# Changes to a nanobody against a Fido domain-containing protein

The target is a Fido domain-containing protein from unclassified Elusimicrobiota.

Target sequence: MKYIYPKQIIYLHKRIIENTGGQEGLRDTRLLESAVYRPMATFGGQELYPDIFDKASALIHSLISNHPFFDGNKRTSYESMRIFLRINGYDIEAPDNQKYKFVMDIANHKLNLSDITNWIKHYSVKL

Starting nanobody, numbered sequentially rather than by an antibody scheme: QVQLVESGGGLVQPGRSLRLSCAASGYTVSISATAWYRQAPGKQRELVASIFTYGSALYADSVKGRFTISRDNGKNTVYLQMNSLKPEDTAVYYCNVDRHEYWGQGTQVTVSS

Here is the predicted structure of the unmutated complex.
């Protein structure tokens, strides 16, 4: 299992803001770290998010919910999840309108973690 | 033991409607997303529609506006209302639950003159 770490997500955020505009920067380091390490969480010696898609879901959900950057949180959260999948042998092939709706539905609390996992699995392809 | 049974398929003329049913046993349809997929001969299985835990729905662009997914928690059943059917909708339709872990056997839909 290969993970993405806070430094890599900060770099990704900077690249996103350079291309889209908005206020660059981290609003709260602790909010970023909490979200980024969520996929590694354990309880009673067992992983709370055992497979790749559960981990991807925890990552995007926590990044969107924690809102660690001044701008670009939704785009950064989606792309961070996508990179996590890619380094573990998967990518997402979804239409742009479905990506936008997905991220908005997460932000608006219309999807629980299981629903997010189902969405990711619907559009995942093995590399 | 999870079991999903699709029904409601058949042969219909273009422009007509069908309603597919996915009846579940050993699994409660309200606790996670349920999806309809379809597979035409020689093609990969594709997502048609999904209904999520809190009732929001997702539709493939090719069926949006024509198909409606719904759930009846009392009957433990998910439906796909298919209106304005086209020959391109010809496929075996499968229901799927629990993040792709459980699949039905499928029901054939054929749209032909």

All structures here, and all verdicts on whether a change strengthens, weakens or maintains binding, are computed rather than measured.

## Mutant 1: p.Leu58Asp

With p.Leu58Asp in CDR2, the nanobody is predicted to bind far more weakly than the starting design, our first baseline. Leu58 lightly brushes the target's Gln98, Trp119 and Tyr123, whereas the mutant cannot be placed reliably on the target. A plausible reason is that a carboxylate is costly to strip of water beside two aromatic rings. Leu58 stays.

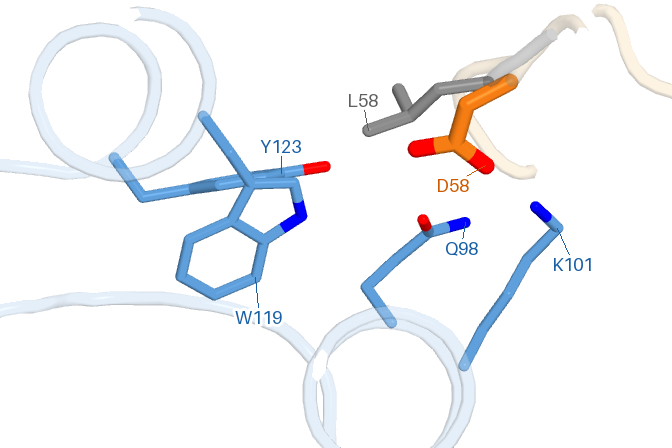
The p.Leu58Asp mutant laid onto the baseline pose, with the old side chain in gray, the new one in orange and target Gln98, Lys101, Trp119 and Tyr123 in blue. Throughout, dashed lines are the polar contacts of just the one model drawn; the description keeps to bonds found in a majority of the models.

## Mutant 2: p.Tyr54Trp

The CDR2 change p.Tyr54Trp also gives much weaker predicted binding. The binder's Tyr54 rests against a target loop at Lys110, Leu111 and Asn112, and with tryptophan no dependable complex emerges. Both residues are aromatic, but the indole is larger and lacks the hydroxyl, so it may fit this loop poorly. The change is dropped.

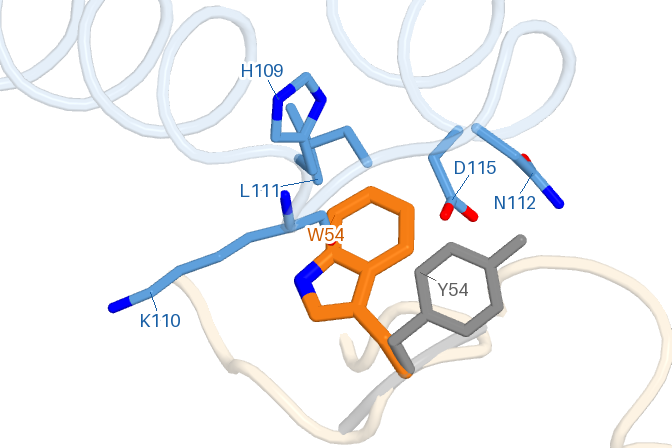
The p.Tyr54Trp mutant overlaid on the baseline pose, beside target Lys110, Leu111 and Asn112.

## Mutant 3: p.Ala33Met and p.Phe52Tyr

Combining p.Ala33Met in CDR1 with p.Phe52Tyr in CDR2 yields a mutant predicted to bind far more weakly. In the baseline, Ala33 sits against target Asn118, and Phe52 against target Leu111 and Asp115. The mutant's position on the target is uncertain. Both changes add bulk where the proteins already meet, so crowding is possible, but this pair cannot tell us which is responsible. Neither is kept.

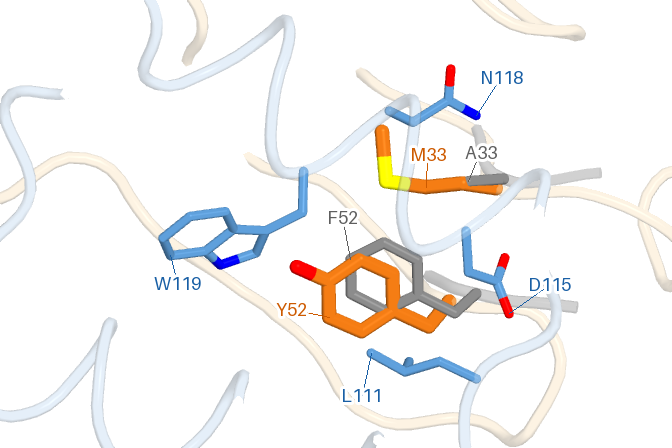
The changes p.Ala33Met and p.Phe52Tyr, with target Leu111, Asp115, Asn118 and Trp119.

## Mutant 4: p.Ser56Thr

A nanobody carrying p.Ser56Thr in CDR2 is predicted to bind more tightly. Ser56 makes only glancing contact with the target's Asp105, Lys110 and Leu111. Threonine preserves these contacts and also just reaches target Lys101. It keeps the hydroxyl and adds a methyl group, which may fill a little space or steady the local backbone. This mutant becomes the baseline.

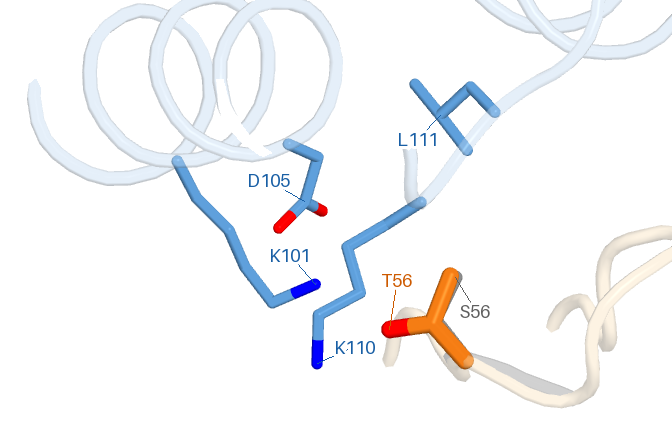
The change p.Ser56Thr among target Lys101, Asp105, Lys110 and Leu111.

## Mutant 5: p.Phe52Leu and p.Leu58Asn

Predicted binding falls sharply when p.Phe52Leu and p.Leu58Asn are made together in CDR2. In the current baseline, Phe52 lies against target Leu111, Asp115 and Asn118, and Leu58 against target Gln98. The mutant has no trustworthy bound arrangement. One change removes an aromatic ring and the other makes a hydrophobic side chain polar, and either could loosen the packing. Both are discarded.

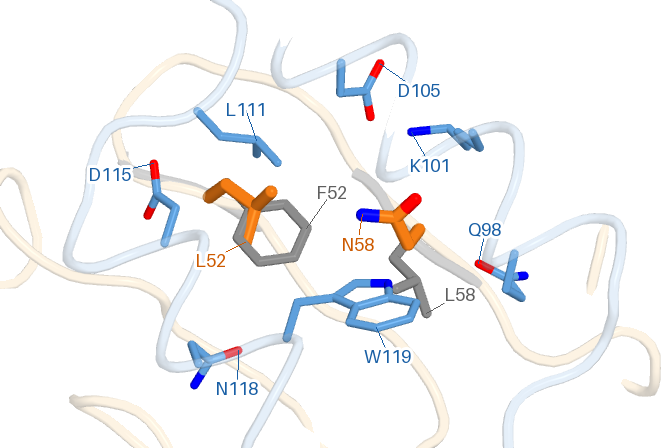
The p.Phe52Leu and p.Leu58Asn mutant laid onto the baseline pose, with target residues including Gln98, Leu111, Asp115 and Asn118.

## Mutant 6: p.Thr56Arg

The p.Thr56Arg mutant is predicted to bind much more weakly. Thr56 sits at the edge of contact with target Lys101, Asp105, Lys110 and Leu111, and arginine leaves the binding mode unresolved. Arginine could in principle pair with the aspartate, but it brings a long, positive side chain near two lysines. Crowding, repulsion or both may explain the loss. Thr56 remains.

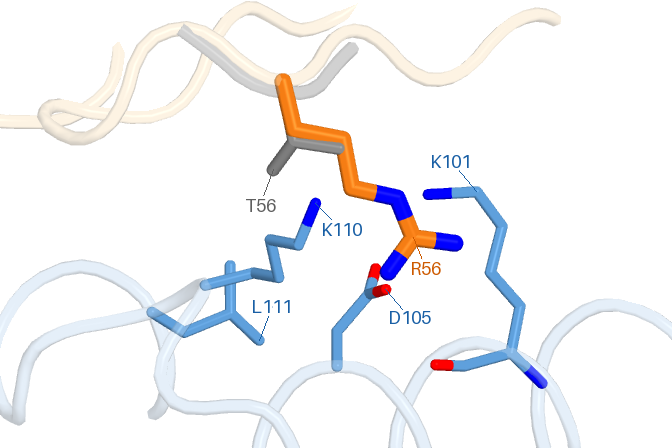
The p.Thr56Arg mutant superimposed on the baseline pose, near target Lys101, Asp105, Lys110 and Leu111.

## Mutant 7: p.Thr56Lys

Lysine at the same position, p.Thr56Lys, likewise weakens predicted binding greatly. Threonine's light contacts give way to a model too uncertain to read. Two differently shaped cations now behave alike, which suggests that the trouble lies in their shared length or charge. The baseline is unchanged.

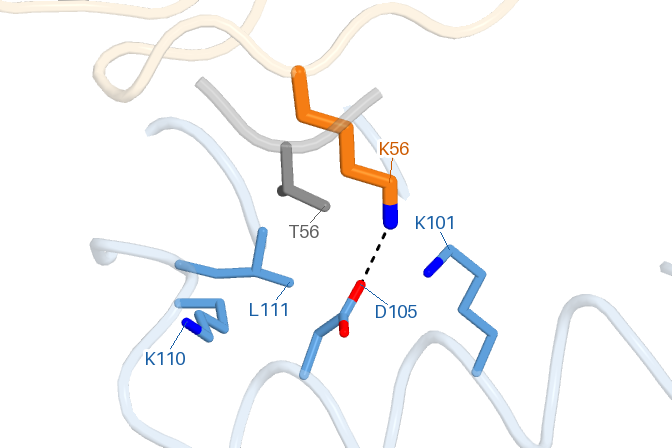
The change p.Thr56Lys, with target Lys101, Asp105, Lys110 and Leu111.

## Mutant 8: p.Ser32Tyr and p.Tyr54Gly

With p.Ser32Tyr in CDR1 and p.Tyr54Gly in CDR2, the nanobody is predicted to bind far more weakly. Baseline Ser32 grazes target Ser114 and Asp115, while Tyr54 leans on target Leu111 and Asn112. No reliable placement is found for the mutant. Glycine removes a packing ring and makes the loop more flexible, and tyrosine may be too large at position 32, but their effects cannot be separated. Neither change is carried forward.

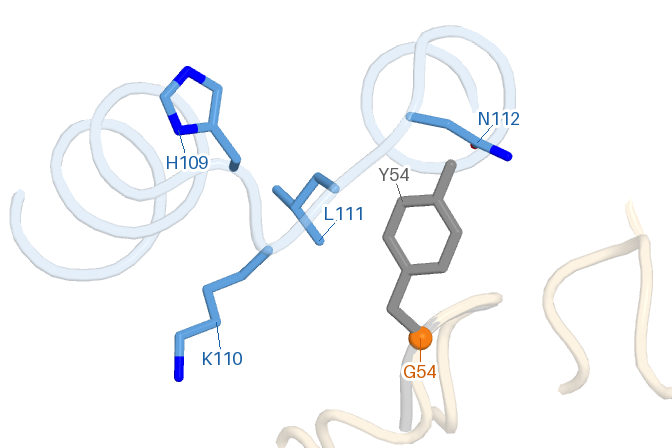
The change p.Tyr54Gly, with the mutant laid onto the baseline pose beside target His109, Lys110, Leu111 and Asn112.

## Mutant 9: p.Thr56Tyr and p.His100Trp

Pairing p.Thr56Tyr in CDR2 with p.His100Trp in CDR3 causes a large drop in predicted binding. His100 packs against target Lys121 in the baseline, and Thr56 skims the patch around target Lys110. The new side chains have no contacts we can trust. Each is larger than the one it replaces, so a poor steric fit at either site is a reasonable guess. The pair is set aside.

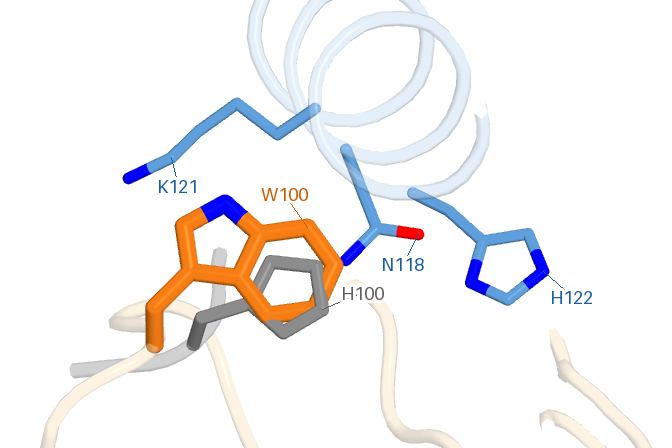
The change p.His100Trp, with the mutant overlaid on the baseline pose near target Asn118, Lys121 and His122.

## Mutant 10: p.Tyr54His and p.Tyr59Ser

The CDR2 changes p.Tyr54His and p.Tyr59Ser give a mutant predicted to bind more weakly. Where Tyr54 packs against target Leu111 and Asn112, histidine only brushes target Lys110 and Leu111. Position 59 loses its backbone hydrogen bond to target Gln98, and the serine makes faint contact with target His122.

The whole nanobody also shifts. Its framework Tyr37 gives up both packing and a hydrogen bond with target His122 and bonds to target Lys121 instead. Binder Ala57 loses its backbone hydrogen bond to target Lys101, while binder Ala33 gains packing and a backbone hydrogen bond with target Ser114. The new contacts apparently do not repay the lost ones, and both tyrosines stay in the baseline.

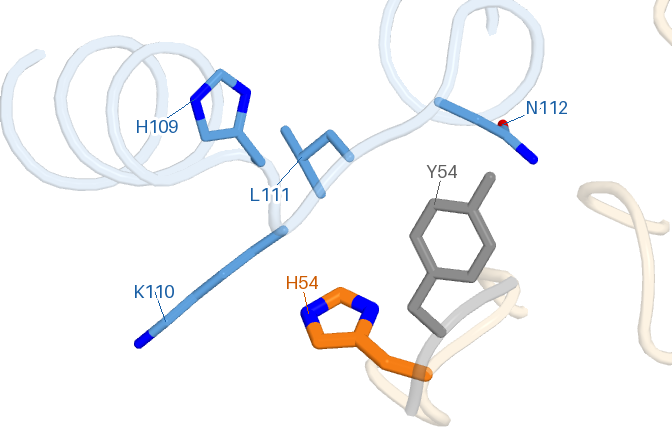
The change p.Tyr54His beside target His109, Lys110, Leu111 and Asn112.

## Mutant 11: p.Leu58Asn

On its own, p.Leu58Asn is predicted to weaken binding. Leucine's packing against target Gln98 is replaced by a hydrogen bond to the same residue. A new hydrogen bond need not be a net gain, because both partners must give up bonds to water. Together with p.Leu58Asp, this suggests that the site prefers a hydrophobic side chain, and Leu58 is retained. The loss is smaller than in mutant 5, implying that p.Phe52Leu adds to the harm there.

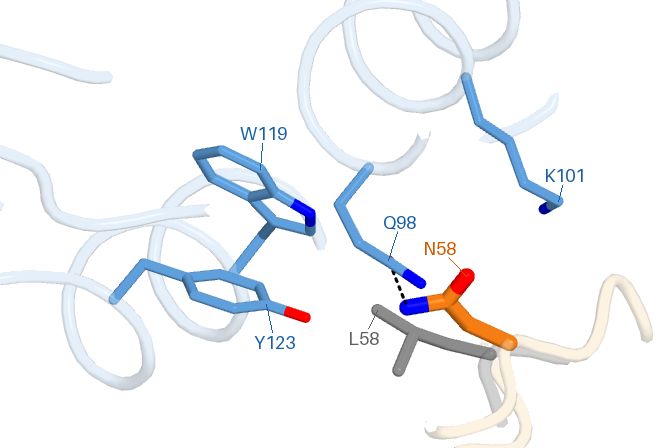
The change p.Leu58Asn, with target Gln98, Lys101, Trp119 and Tyr123.

## Mutant 12: p.Phe52Tyr

The single mutant p.Phe52Tyr is predicted to bind far more weakly. Phe52 fits against target Leu111, Asp115 and Asn118, yet one added hydroxyl leaves no convincing complex. The ring may occupy a snug site with neither room nor a well-placed partner for that group. This change could be enough to account for mutant 3, leaving the effect of p.Ala33Met unknown. Phe52 stays.

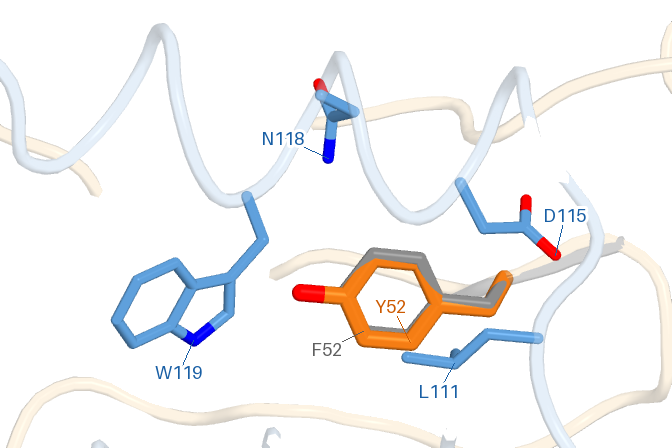
The change p.Phe52Tyr among target Leu111, Asp115, Asn118 and Trp119.

## Mutant 13: p.Thr53Ser and p.Arg99Trp

Much weaker binding is predicted for p.Thr53Ser in CDR2 combined with p.Arg99Trp in CDR3. Baseline Thr53 makes backbone and side-chain hydrogen bonds with target Asp115. Arg99 forms a salt bridge with the target's Asp54, packs against its Thr117 and Asn118, and has a backbone hydrogen bond to its Lys121.

The mutant cannot be positioned with confidence. Tryptophan cannot form the salt bridge, whereas serine keeps a hydroxyl, so chemistry casts more suspicion on p.Arg99Trp. Neither change is tested alone, however, and neither is kept.

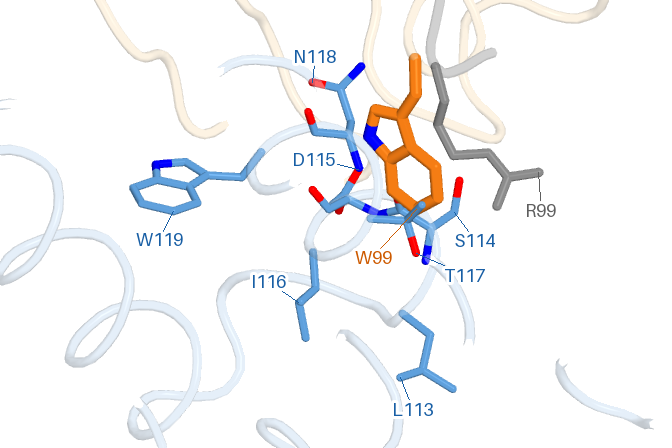
The change p.Arg99Trp, with the mutant laid onto the baseline pose along target Leu113 to Trp119.

## Mutant 14: p.Ala57Thr

With p.Ala57Thr in CDR2, the nanobody is predicted to bind more tightly. Alanine and threonine make the same backbone hydrogen bond to target Lys101, so the contacts do not explain the gain. One possibility is that the β-branched threonine favors an extended backbone suited to that bond. The baseline now carries Thr56 and Thr57.

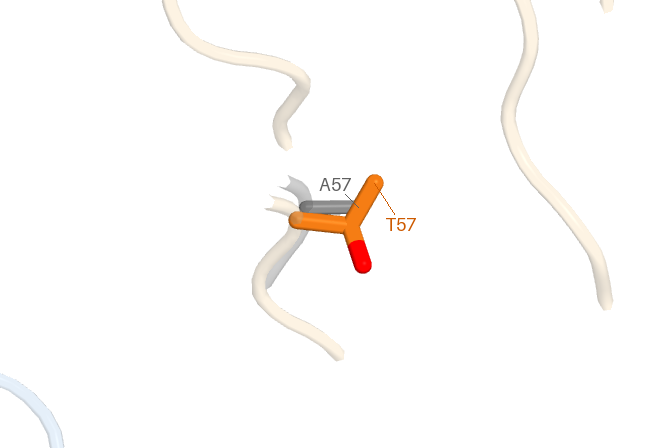
The change p.Ala57Thr, with no target residue close enough to be drawn.

## Mutant 15: p.Tyr59Leu and p.Asp98Ala

Making p.Tyr59Leu in CDR2 and p.Asp98Ala in CDR3 together tightens predicted binding. Leu59 keeps the backbone hydrogen bond to target Gln98, and Ala98, like the aspartate before it, only just reaches target Asn118. These unchanged contacts offer no explanation, and neither change can be credited alone. We do learn that the bond at position 59 does not need a tyrosine. Both changes join the baseline.

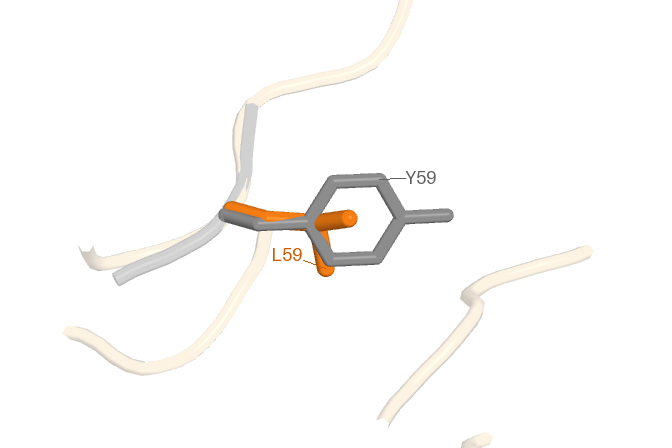
The change p.Tyr59Leu, with no target residue near enough to be shown.

## Mutant 16: p.Phe52Tyr and p.Leu58Asp

Adding p.Phe52Tyr and p.Leu58Asp to this baseline produces a mutant predicted to bind far more weakly. Before the changes, Phe52 rests on target Leu111 and Asp115, and Leu58 on target Gln98 and Tyr123. Afterward, the complex is too uncertain to interpret. Each change is damaging alone in an earlier baseline, and the gains made since do not rescue the pair, which is dropped.

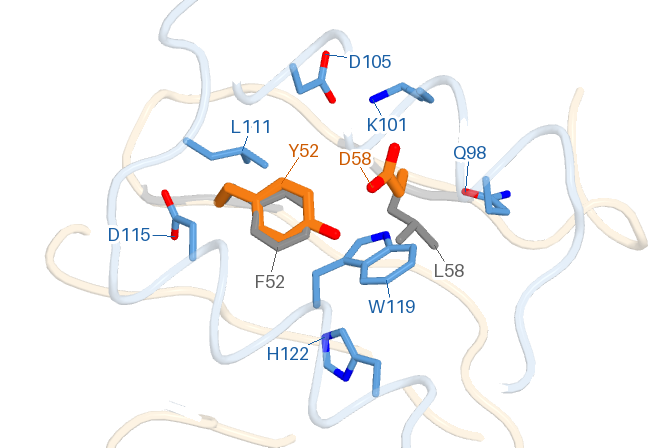
The p.Phe52Tyr and p.Leu58Asp mutant laid onto the baseline pose, with target residues including Gln98, Leu111, Asp115 and Trp119.

## The resulting design

The best design is mutant 15, which carries p.Ser56Thr, p.Ala57Thr, p.Tyr59Leu and p.Asp98Ala. It is predicted to bind far more tightly than the starting nanobody, and its interface is modelled with confidence. Positions 56 and 58, marginal contacts at the start, now pack against the target: Thr56 on its Lys110, and Leu58 on its Gln98 and Tyr123.

Sequence of this design: QVQLVESGGGLVQPGRSLRLSCAASGYTVSISATAWYRQAPGKQRELVASIFTYGTTLLADSVKGRFTISRDNGKNTVYLQMNSLKPEDTAVYYCNVARHEYWGQGTQVTVSS

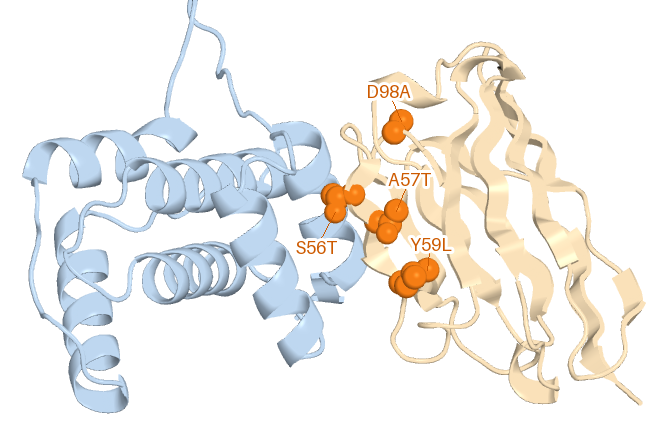
The whole complex, with the target in pale blue, the nanobody in pale orange and the side chains that differ from the start as orange spheres.

## What this target wants from a binder

The predictions favor an interface built largely on CDR2. They prefer phenylalanine at 52 against target Leu111 and Asp115, tyrosine at 54 on the target loop from Lys110 to Asn112, a compact threonine at 56, and hydrophobic leucine at 58. Thr53 supplies hydrogen bonds to target Asp115. Positions 57 and 59 make backbone hydrogen bonds to target Lys101 and Gln98 and allow some side-chain variation, with threonine favored at 57 and leucine accepted at 59.

Outside CDR2, the favored model keeps a positive Arg99 paired with target Asp54, a small Ala33 against target Asn118, and His100 against target Lys121 and His122. These residues are changed only in pairs, so their individual requirements are less certain. The framework contributes too, although no mutant probes it: Tyr37 and Leu47 meet target His122, and Asp61 hydrogen-bonds to target Asn97.

The predictions disfavor an added hydroxyl at 52, tryptophan at 54, long positive side chains at 56, and aspartate or asparagine at 58. Overall, they favor keeping the packing residues intact and making modest changes beside them that preserve the backbone hydrogen bonds.